The target is a chemosensory protein from Obtectomera.

Target sequence: MTENNKYLGNIGVLPETLATACGRCNPKQKTIVRKLLLGIRSKSEPRFLELLDKYNPDRSNRDALYAFLVTGA

Starting nanobody (residues numbered sequentially, not by an antibody scheme): QVQLVESGGGLVQAGGSLRLSCAASGFIENPVARRWYRQAPGKEREWVAAIDAGTGTTYYADSVKGRFTISRDNAKNTVYLQMNSLKPEDTAVYYCNVLVVPSFGDLDDYWGQGTQVTVSA

Predicted structure:
Amino acid sequence: MTENNKYLGNIGVLPETLATACGRCNPKQKTIVRKLLLGIRSKSEPRFLELLDKYNPDRSNRDALYAFLVTGA
Amino acid sequence: QVQLVESGGGLVQAGGSLRLSCAASGFIENPVARRWYRQAPGKEREWVAAIDAGTGTTYYADSVKGRFTISRDNAKNTVYLQMNSLKPEDTAVYYCNVLVVPSFGDLDDYWGQGTQVTVSA
């Protein structure tokens, strides 16, 4: 099992991460989540937007999510 | 490998303005963001501003919001930091940074060497 899969499995990352802009993440989780989401976005921005629409359809916290991805805060 | 060179630093009186530039040489593979940081004597380096490479959206630390503006010129592979209404607490070495996701690697970043900004009372 890869390190990314281990952390994703251990924290239930994707829906909560998108809903909270990684608000409950520890520093190691922030690194893994940023790598994962930025990787998806860099391969296909349309697929990244579909992912956001699936797990954050009301578009809450979109600004906070982008700020987290860009700044690392 | 990407190299970043900052310029435009100097000595300015409080209330004054400076424009910093950060030129990147080489190809930036899959850029995510261009960012500015600063480090004052005896303090930790702190984030100042960022521009998202995909959306063009800009972000600012609370301490500079409304006074500083990040912008870019993609044709010159250069980002700028326009600093207005400067205060003595803005005195620091300013560093530019590029955040990337390379095709065959993980999230990574590159740093410039820094340019000194000194704001006198």
């Amino acid at each position: 099992m890869t390190e990314n899969n281990k952390y994703l499995g251990n924290i239930g990352v994707l829906p909560e991460t998108l809903a909270t802009a990684c608000g409950r993440c520890n520093p190691k989780q922030k690194t893994i989540v940023r790598k994962l989401l930025l990787g998806i976005r860099s391969k296909s921005e349309p697929r990244f937007l579909e992912l956001l629409d699936k797990y954050n359809p009301d578009r809450s916290n979109r600004d906070a999510l982008y700020a987290f991805l860009v700044t690392g805060a | 490998q990407v190299q970043l060179v900052e310029s435009g630093g100097g000595l300015v009186q409080a209330g004054g303005s400076l424009r910093l530039s950060c030129a990147a040489s080489g190809f930036i593979e899959n850029p995510v963001a261009r960012r500015w940081y600063r480090q004052a004597p005896g303090k930790e380096r702190e984030w100042v501003a960022a521009i998202d490479a995909g959306t063009g959206t800009t972000y600012y630390a609370d301490s500079v919001k409304g006074r500083f503006t990040i912008s870019r010129d993609n044709a010159k592979n250069t980002v700028y930091l326009q600093m207005n209404s400067l205060k003595p607490e803005d005195t620091a070495v300013y560093y530019c940074n590029v955040l990337v996701v390379p095709s065959f690697g993980d999230l990574d970043d590159y740093w410039g060497q820094g340019t000194q900004v000194t704001v006198s009372a």

All structures and outcomes here were computed rather than measured, so real binding may differ.

## Step 1: L99I + D106R

Both edits fell in the binder's CDR3. L99 only grazed the target's R34, L38, L69 and V70, while D106 lay against the target's K35 and formed a salt bridge with it. The variant ranked far lower than the starting design, which remained the incumbent. No reliable pose emerged. Replacing an attractive charge pair with two positive charges was a plausible cause, though the isoleucine may have contributed.

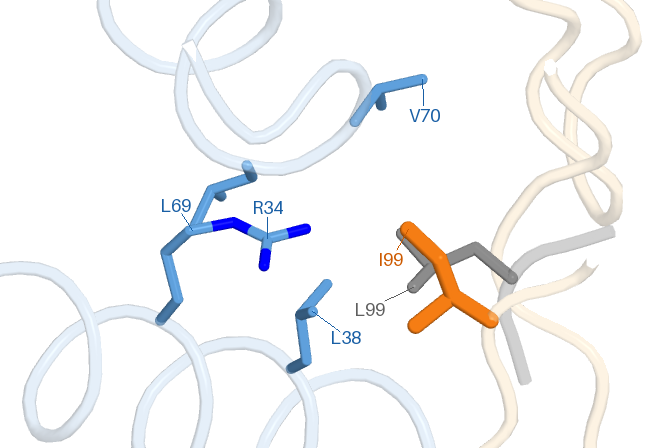
L99I near target R34, L38, L69 and V70, with the old side chain in gray, the new one in orange and target residues in blue. Each close-up shows one of several predicted models, with close polar atoms joined by dashes; a bond that most other predictions lack is treated as absent in the text.

## Step 2: Y59G

In the binder's CDR2, Y59 rested on the target's helical residues Y66, A67 and V70. Predicted binding was far weaker with glycine, and the edit was dropped. The complex could not be placed with confidence. Glycine has no side chain, so the likely cost was the broad surface the ring had laid against this helix.

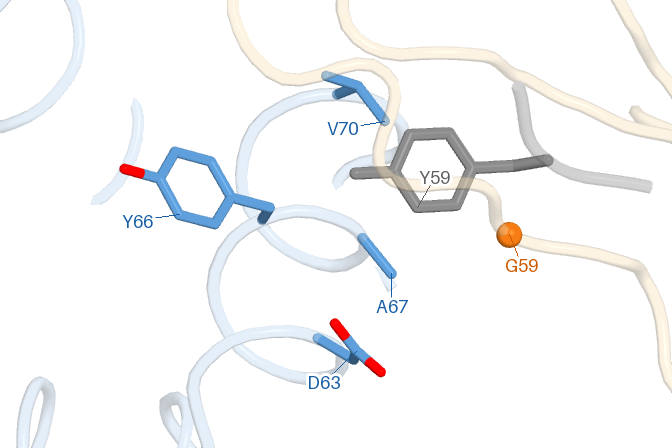
Y59G beside target D63, Y66, A67 and V70.

## Step 3: D52E + V101T

The binder's D52, in CDR2, formed a salt bridge with target R41 and touched V70, while V101 in CDR3 packed against target L38. Together the edits were predicted to be harmless but brought no gain, so the incumbent stayed.

E52 kept both contacts, suggesting that a longer acid could serve equally well. The more polar T101 only brushed target L38, G39 and S42, and binder A33 lost its contact with V70.

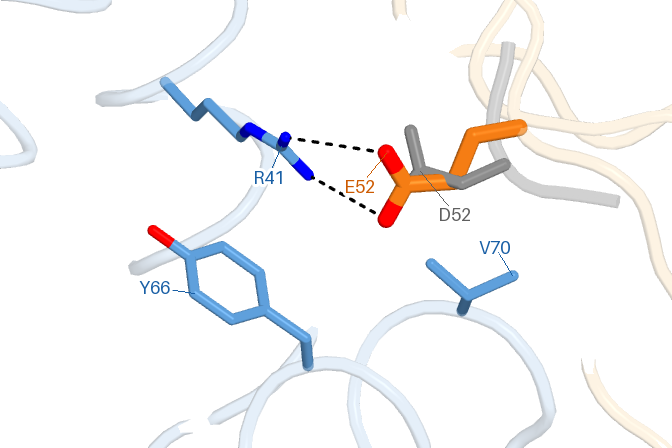
D52E with target R41, Y66 and V70.

## Step 4: R35Y + A50V

The binder's R35, in CDR1, hydrogen-bonded to the backbone of target V70 but sat near the like charge of target R34. A50, in CDR2, scarcely reached target V70 and T71. This pair ranked higher and became the incumbent.

Y35 kept the hydrogen bond, and both new side chains packed on V70. Binder F104 gained contacts with target L36, G39 and I40, while binder Y59 left Y66 and binder L107 left R34. Better burial of V70 or relief of charge repulsion could have explained the gain, and this step could not separate them.

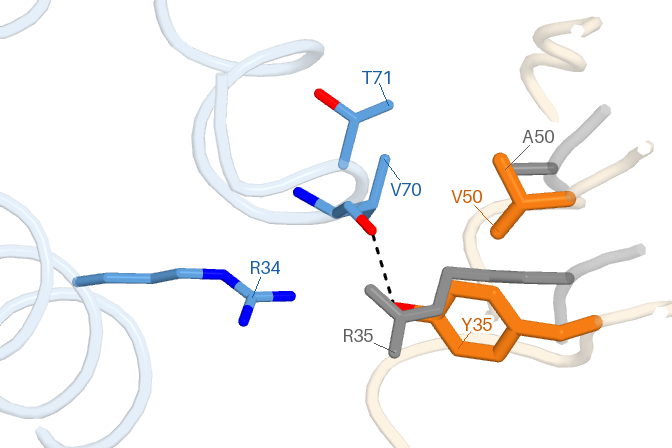
R35Y + A50V with target R34, V70 and T71.

## Step 5: V32I + A33V + Y35W

These edits enlarged three CDR1 side chains. V32 had leaned on target L38, A33 on target V70, and Y35 had both packed on V70 and bonded to its backbone. The combination was predicted to be very harmful and was discarded. It gave no dependable pose. Crowding around V70 seemed likely, but no single edit could be blamed.

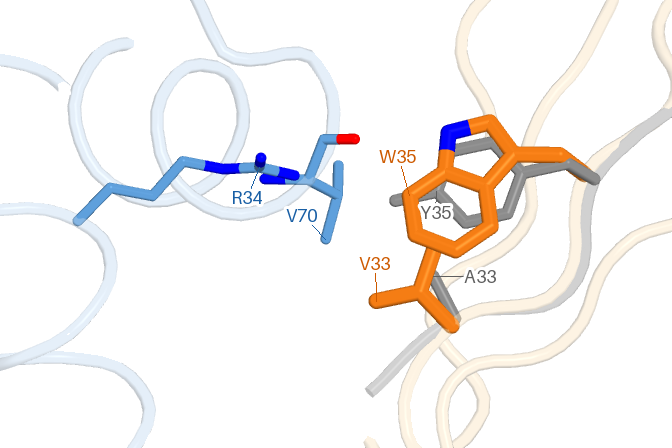
Y35W and A33V near target R34 and V70, with the variant laid onto the earlier design's pose.

## Step 6: L99N + L107G

In the incumbent's CDR3, L99 barely met target R34, whereas L107 lay across target K35 and L38. The variant ranked far below the incumbent, and its binding mode was unresolved. Losing two leucines probably removed nonpolar surface that covered L38 or supported the loop, though their shares were unknown.

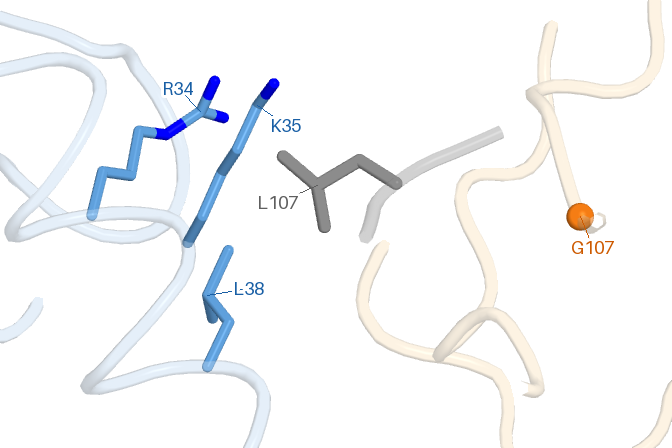
L107G near target R34, K35 and L38, with the variant laid onto the earlier design's pose.

## Step 7: L99P

Here the binder's L99, with its faint contact to target R34, was changed alone. Predicted binding was weaker, so leucine stayed.

P99 made no consistent target contact. Binder N30 gained a hydrogen bond to the backbone of target S42, and binder V32 met R41 and S42, but the binder's A33, V101 and F104 lost target V70, L38 and I40, respectively. Proline restricts the backbone, and it may have reshaped CDR3 enough to shift the interface.

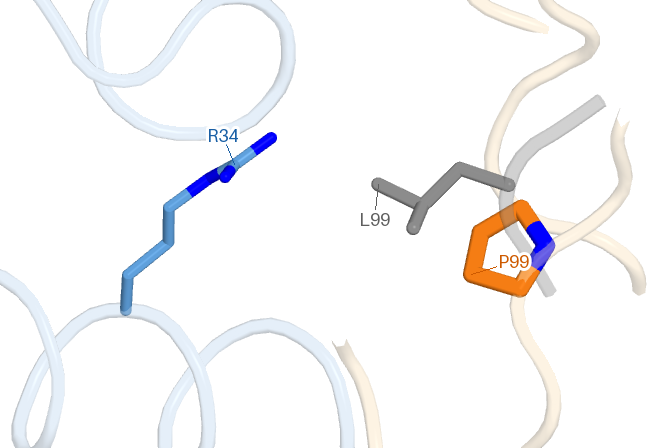
L99P near target R34.

## Step 8: Y35F

This edit removed only the hydroxyl of binder Y35, the residue that packed on target V70 and hydrogen-bonded to its backbone. The design ranked much lower and was set aside, with no trustworthy pose. Because phenylalanine retains the ring, the result suggested that the hydrogen bond mattered and that nonpolar packing could not replace it.

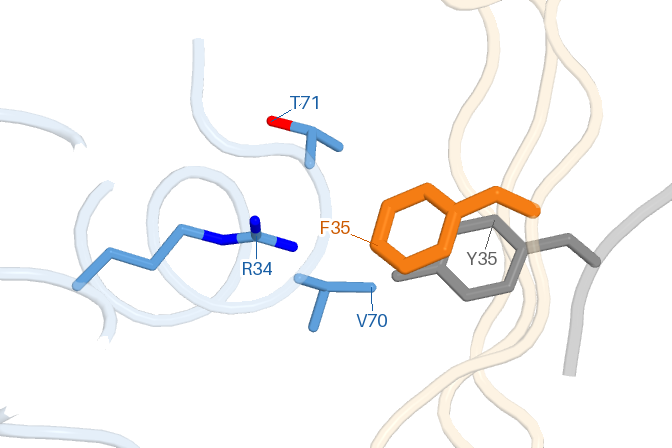
Y35F beside target R34, V70 and T71.

## Step 9: A33M + V50I

The binder's A33 and V50 both sat against target V70. With the two enlarged, predicted binding was much weaker, and neither edit was kept. The prediction did not settle on a pose. Side chains already touching the same valine may have had little room to grow, although either edit could have been responsible.

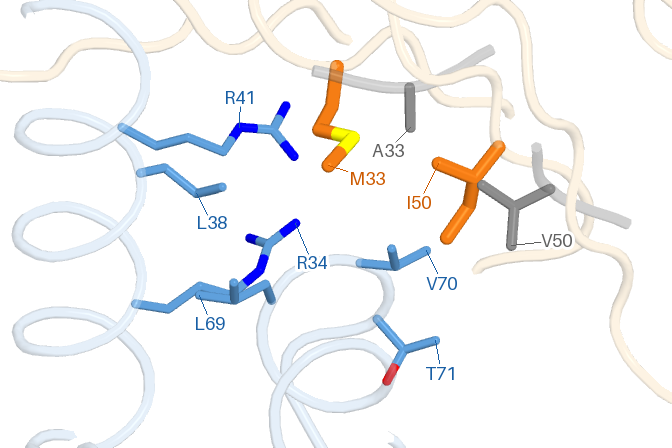
A33M + V50I among target R34, L38, R41, L69, V70 and T71.

## Step 10: A33W

Binder A33, whose methyl group touched target V70, was this time the only residue changed. Tryptophan was predicted to be very harmful, and the incumbent stood. No credible pose was found. An indole ring probably could not fit the space a methyl had filled, in keeping with the earlier variants that enlarged this position.

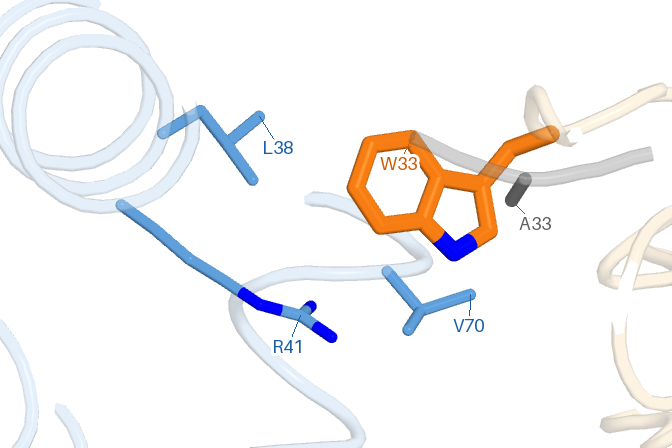
A33W near target L38, R41 and V70.

## Step 11: A33Q + Y59W + G105D

The binder's A33 contacted target V70, and Y59 covered target A67, V70 and T71. G105, in CDR3, lightly touched target K35 and G39. The triple edit ranked far lower and was not retained. Its pose was uncertain, so contacts offered no explanation. Added bulk at 33 was again a suspect, but so were the larger ring at 59 and the loss of a flexible glycine.

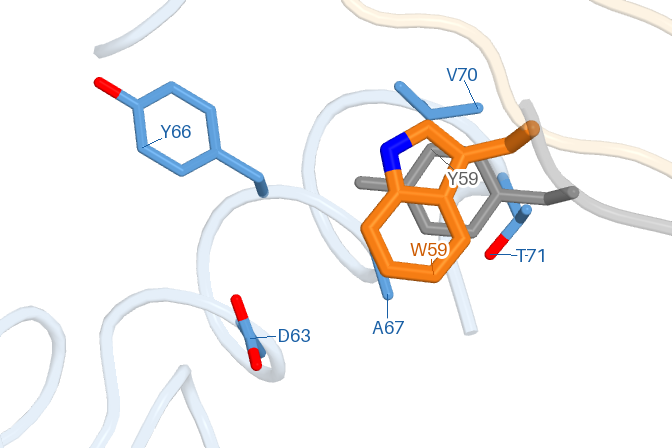
Y59W with target D63, Y66, A67, V70 and T71.

## Step 12: F104L

F104, in the binder's CDR3, spread over target L36, G39 and I40. With leucine the design ranked lower, and phenylalanine was retained. L104 kept only the contact with G39. In this pose, the smaller side chain apparently could not reach the nonpolar residues on either side of that glycine.

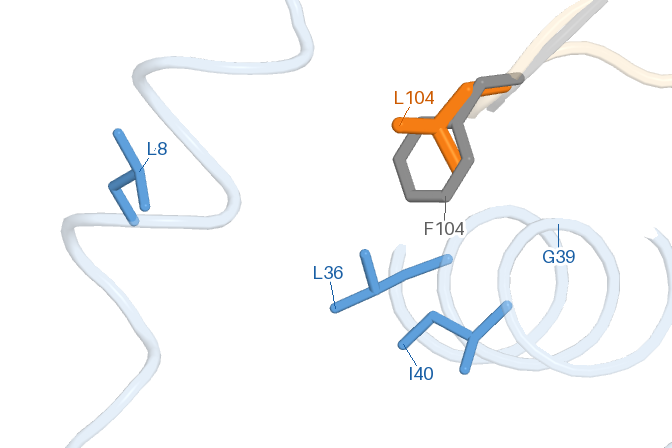
F104L with target L8, L36, G39 and I40.

## Step 13: T55A + L107F

The binder's T55, in CDR2, made only glancing contact with target R41 and Y66, while L107 packed against target K35 and L38. Predicted binding became far weaker, leaving the incumbent in place. No pose could be trusted. A rigid ring may have fitted poorly where leucine had sat, though a role for T55 could not be excluded.

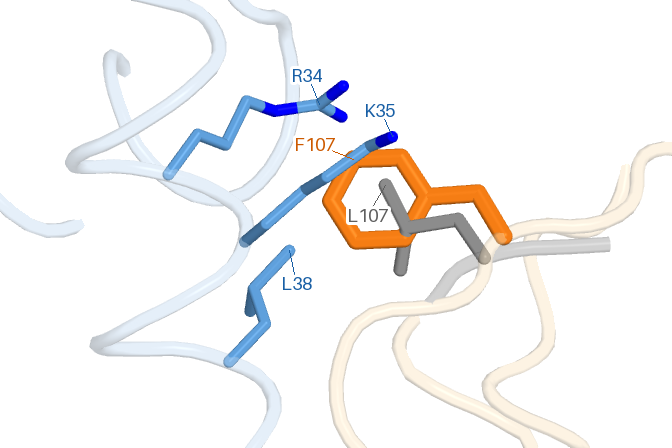
L107F near target R34, K35 and L38.

## Step 14: Y35R

This edit restored the original arginine in place of binder Y35, which packed on target V70 and bonded to its backbone. The variant ranked higher and took over as the incumbent.

R35 kept the hydrogen bond without the packing. Binder Y37 gained a hydrogen bond to the backbone of target G72, V50 reached T71, and L107 regained R34. Binder D52 lost V70, and F104 lost L36 and G39, so those contacts appeared dispensable here.

Arginine and tyrosine can both donate a hydrogen bond, unlike phenylalanine, which was probably what position 35 needed. The new incumbent also differed from the start only by A50V, so the gain in step 4 could now be credited to the valine.

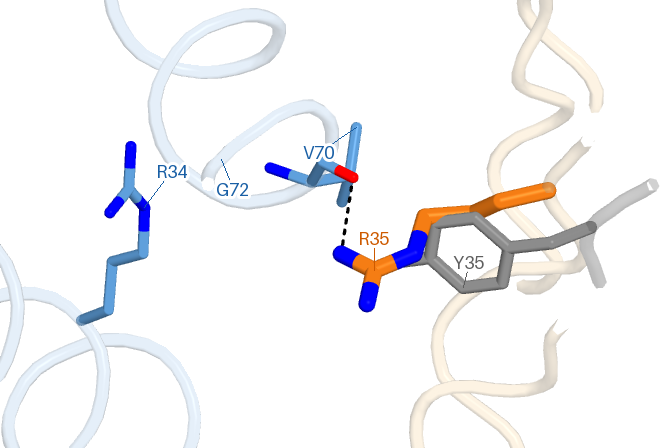
Y35R with target R34, V70 and G72.

## Step 15: G54M + L99W + P102A

The binder's G54, in CDR2, hardly touched target R41. In CDR3, L99 skimmed target L38, L69 and V70, and P102 had no consistent contact. Together the edits were predicted to be helpful, and all three were carried forward.

M54 packed on target R41 and E45, W99 packed on L38, V70 and G72, and A102 still had no steady partner. Binder V32 gained a backbone hydrogen bond to R41 and contact with V70. The hydrogen bond from binder R35 moved to the backbone of T71, while binder A33 lost its packing on V70 and Y37 its bond to G72. Filling loosely occupied space at 54 and 99 was a reasonable explanation, but no edit was isolated.

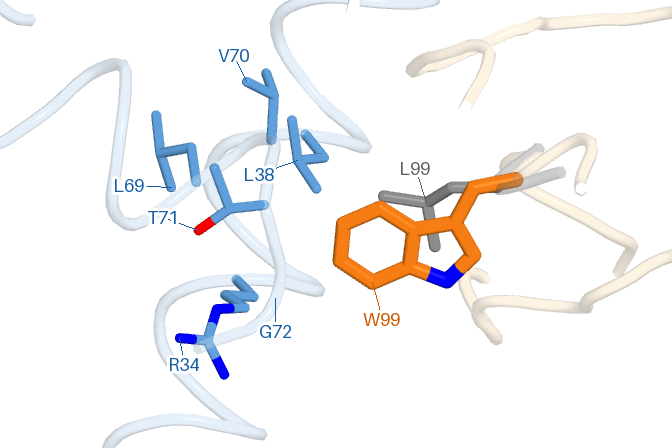
L99W among target R34, L38, L69, V70, T71 and G72.

## Step 16: S103A

S103, in the binder's CDR3, had no stable contact with the target. The ranking was essentially unchanged, and the edit was not adopted. A103 likewise found no partner, although the binder's framework residue W47 picked up target A73. The serine hydroxyl seemed to contribute little.

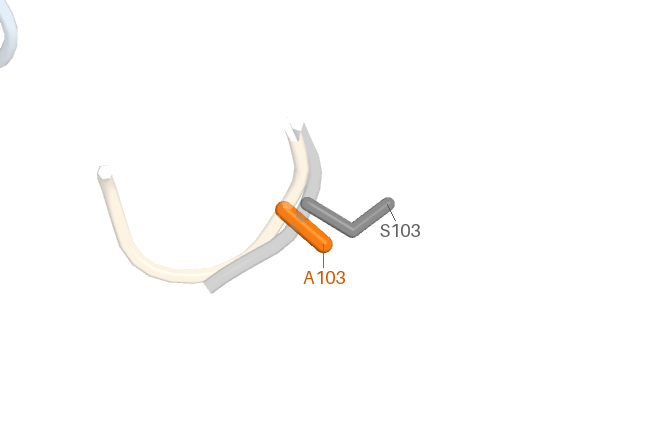
S103A, with no target residue close enough to be drawn.

## Step 17: V101P

Binder V101 rested against target L38 and S42. The proline variant ranked below the incumbent, so valine remained. P101 held S42 but lost L38, and binder V32 lost V70. Since threonine had been tolerated in step 3 with little L38 contact, proline's constraint on the loop may have mattered more than that lost contact alone.

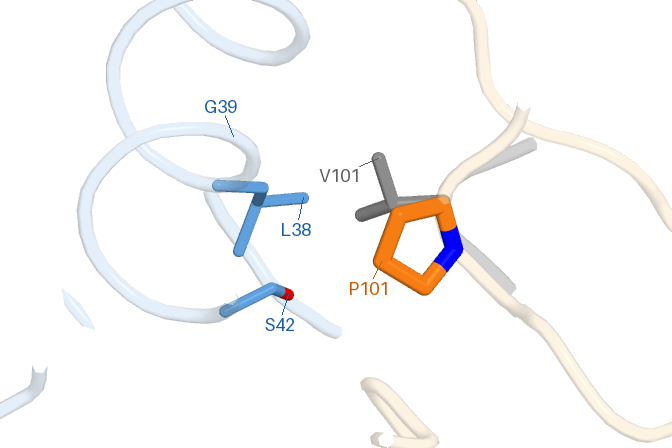
V101P beside target L38, G39 and S42.

## Step 18: V32A + A33G + Y59F

The binder's V32 packed on target L38 and V70 and made a backbone hydrogen bond to R41. A33 just grazed V70, and Y59 covered target Y66, A67, V70 and T71. Trimming all three was predicted to be very harmful, and the incumbent held. No convincing pose remained. Reduced packing, a more flexible CDR1 or the missing hydroxyl could each have contributed.

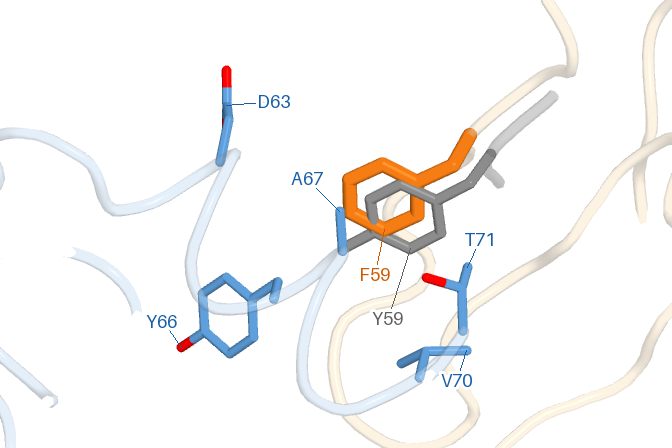
Y59F with target D63, Y66, A67, V70 and T71.

## The resulting design and the target's preferences

The best design came from step 15 and carried A50V + G54M + L99W + P102A relative to the start. It ranked far higher than the starting nanobody, with a moderately confident predicted interface.

Final sequence: QVQLVESGGGLVQAGGSLRLSCAASGFIENPVARRWYRQAPGKEREWVAVIDAMTGTTYYADSVKGRFTISRDNAKNTVYLQMNSLKPEDTAVYYCNVWVVASFGDLDDYWGQGTQVTVSA

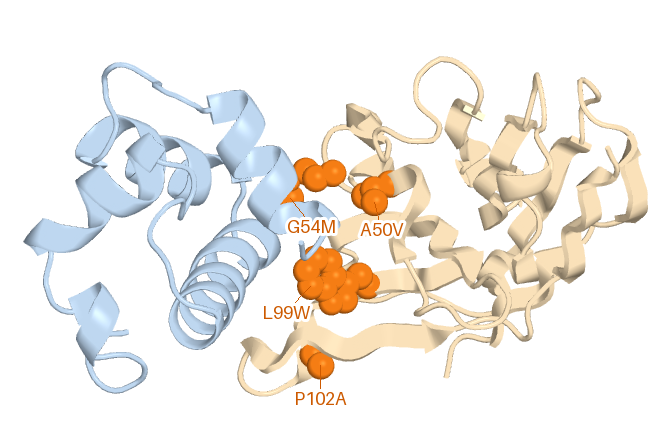
The final complex, with the target in pale blue, the binder in pale orange and side chains that differ from the start as orange spheres.

The predictions favor nonpolar cover for the target's V70 and L38. On the binder, V50 and the aromatic Y59 lay over V70 and T71, with W47 also on T71. V32 and W99 bridged V70 and L38, while V101 and L107 added packing on L38. Valine at 50 and a ring at 59 had support from isolated changes, whereas W99 and M54, which lay along target R41 and E45, were supported only as part of a group.

Around this patch, the predictions favor a hydrogen-bond donor at binder position 35, preferably arginine, facing the target backbone at V70 or T71. They also favor keeping acids opposite the target's positive charges: aspartate or perhaps glutamate at 52 for R41, and aspartate at 106 for K35.

The edits they disfavor on the binder are bulk at 33, glycine at 59, phenylalanine at 35, proline at 99 or 101 and, in the pose tested, leucine at 104. Reversing the charge at 106 or replacing L107 also looked risky, although those edits were only tried alongside others.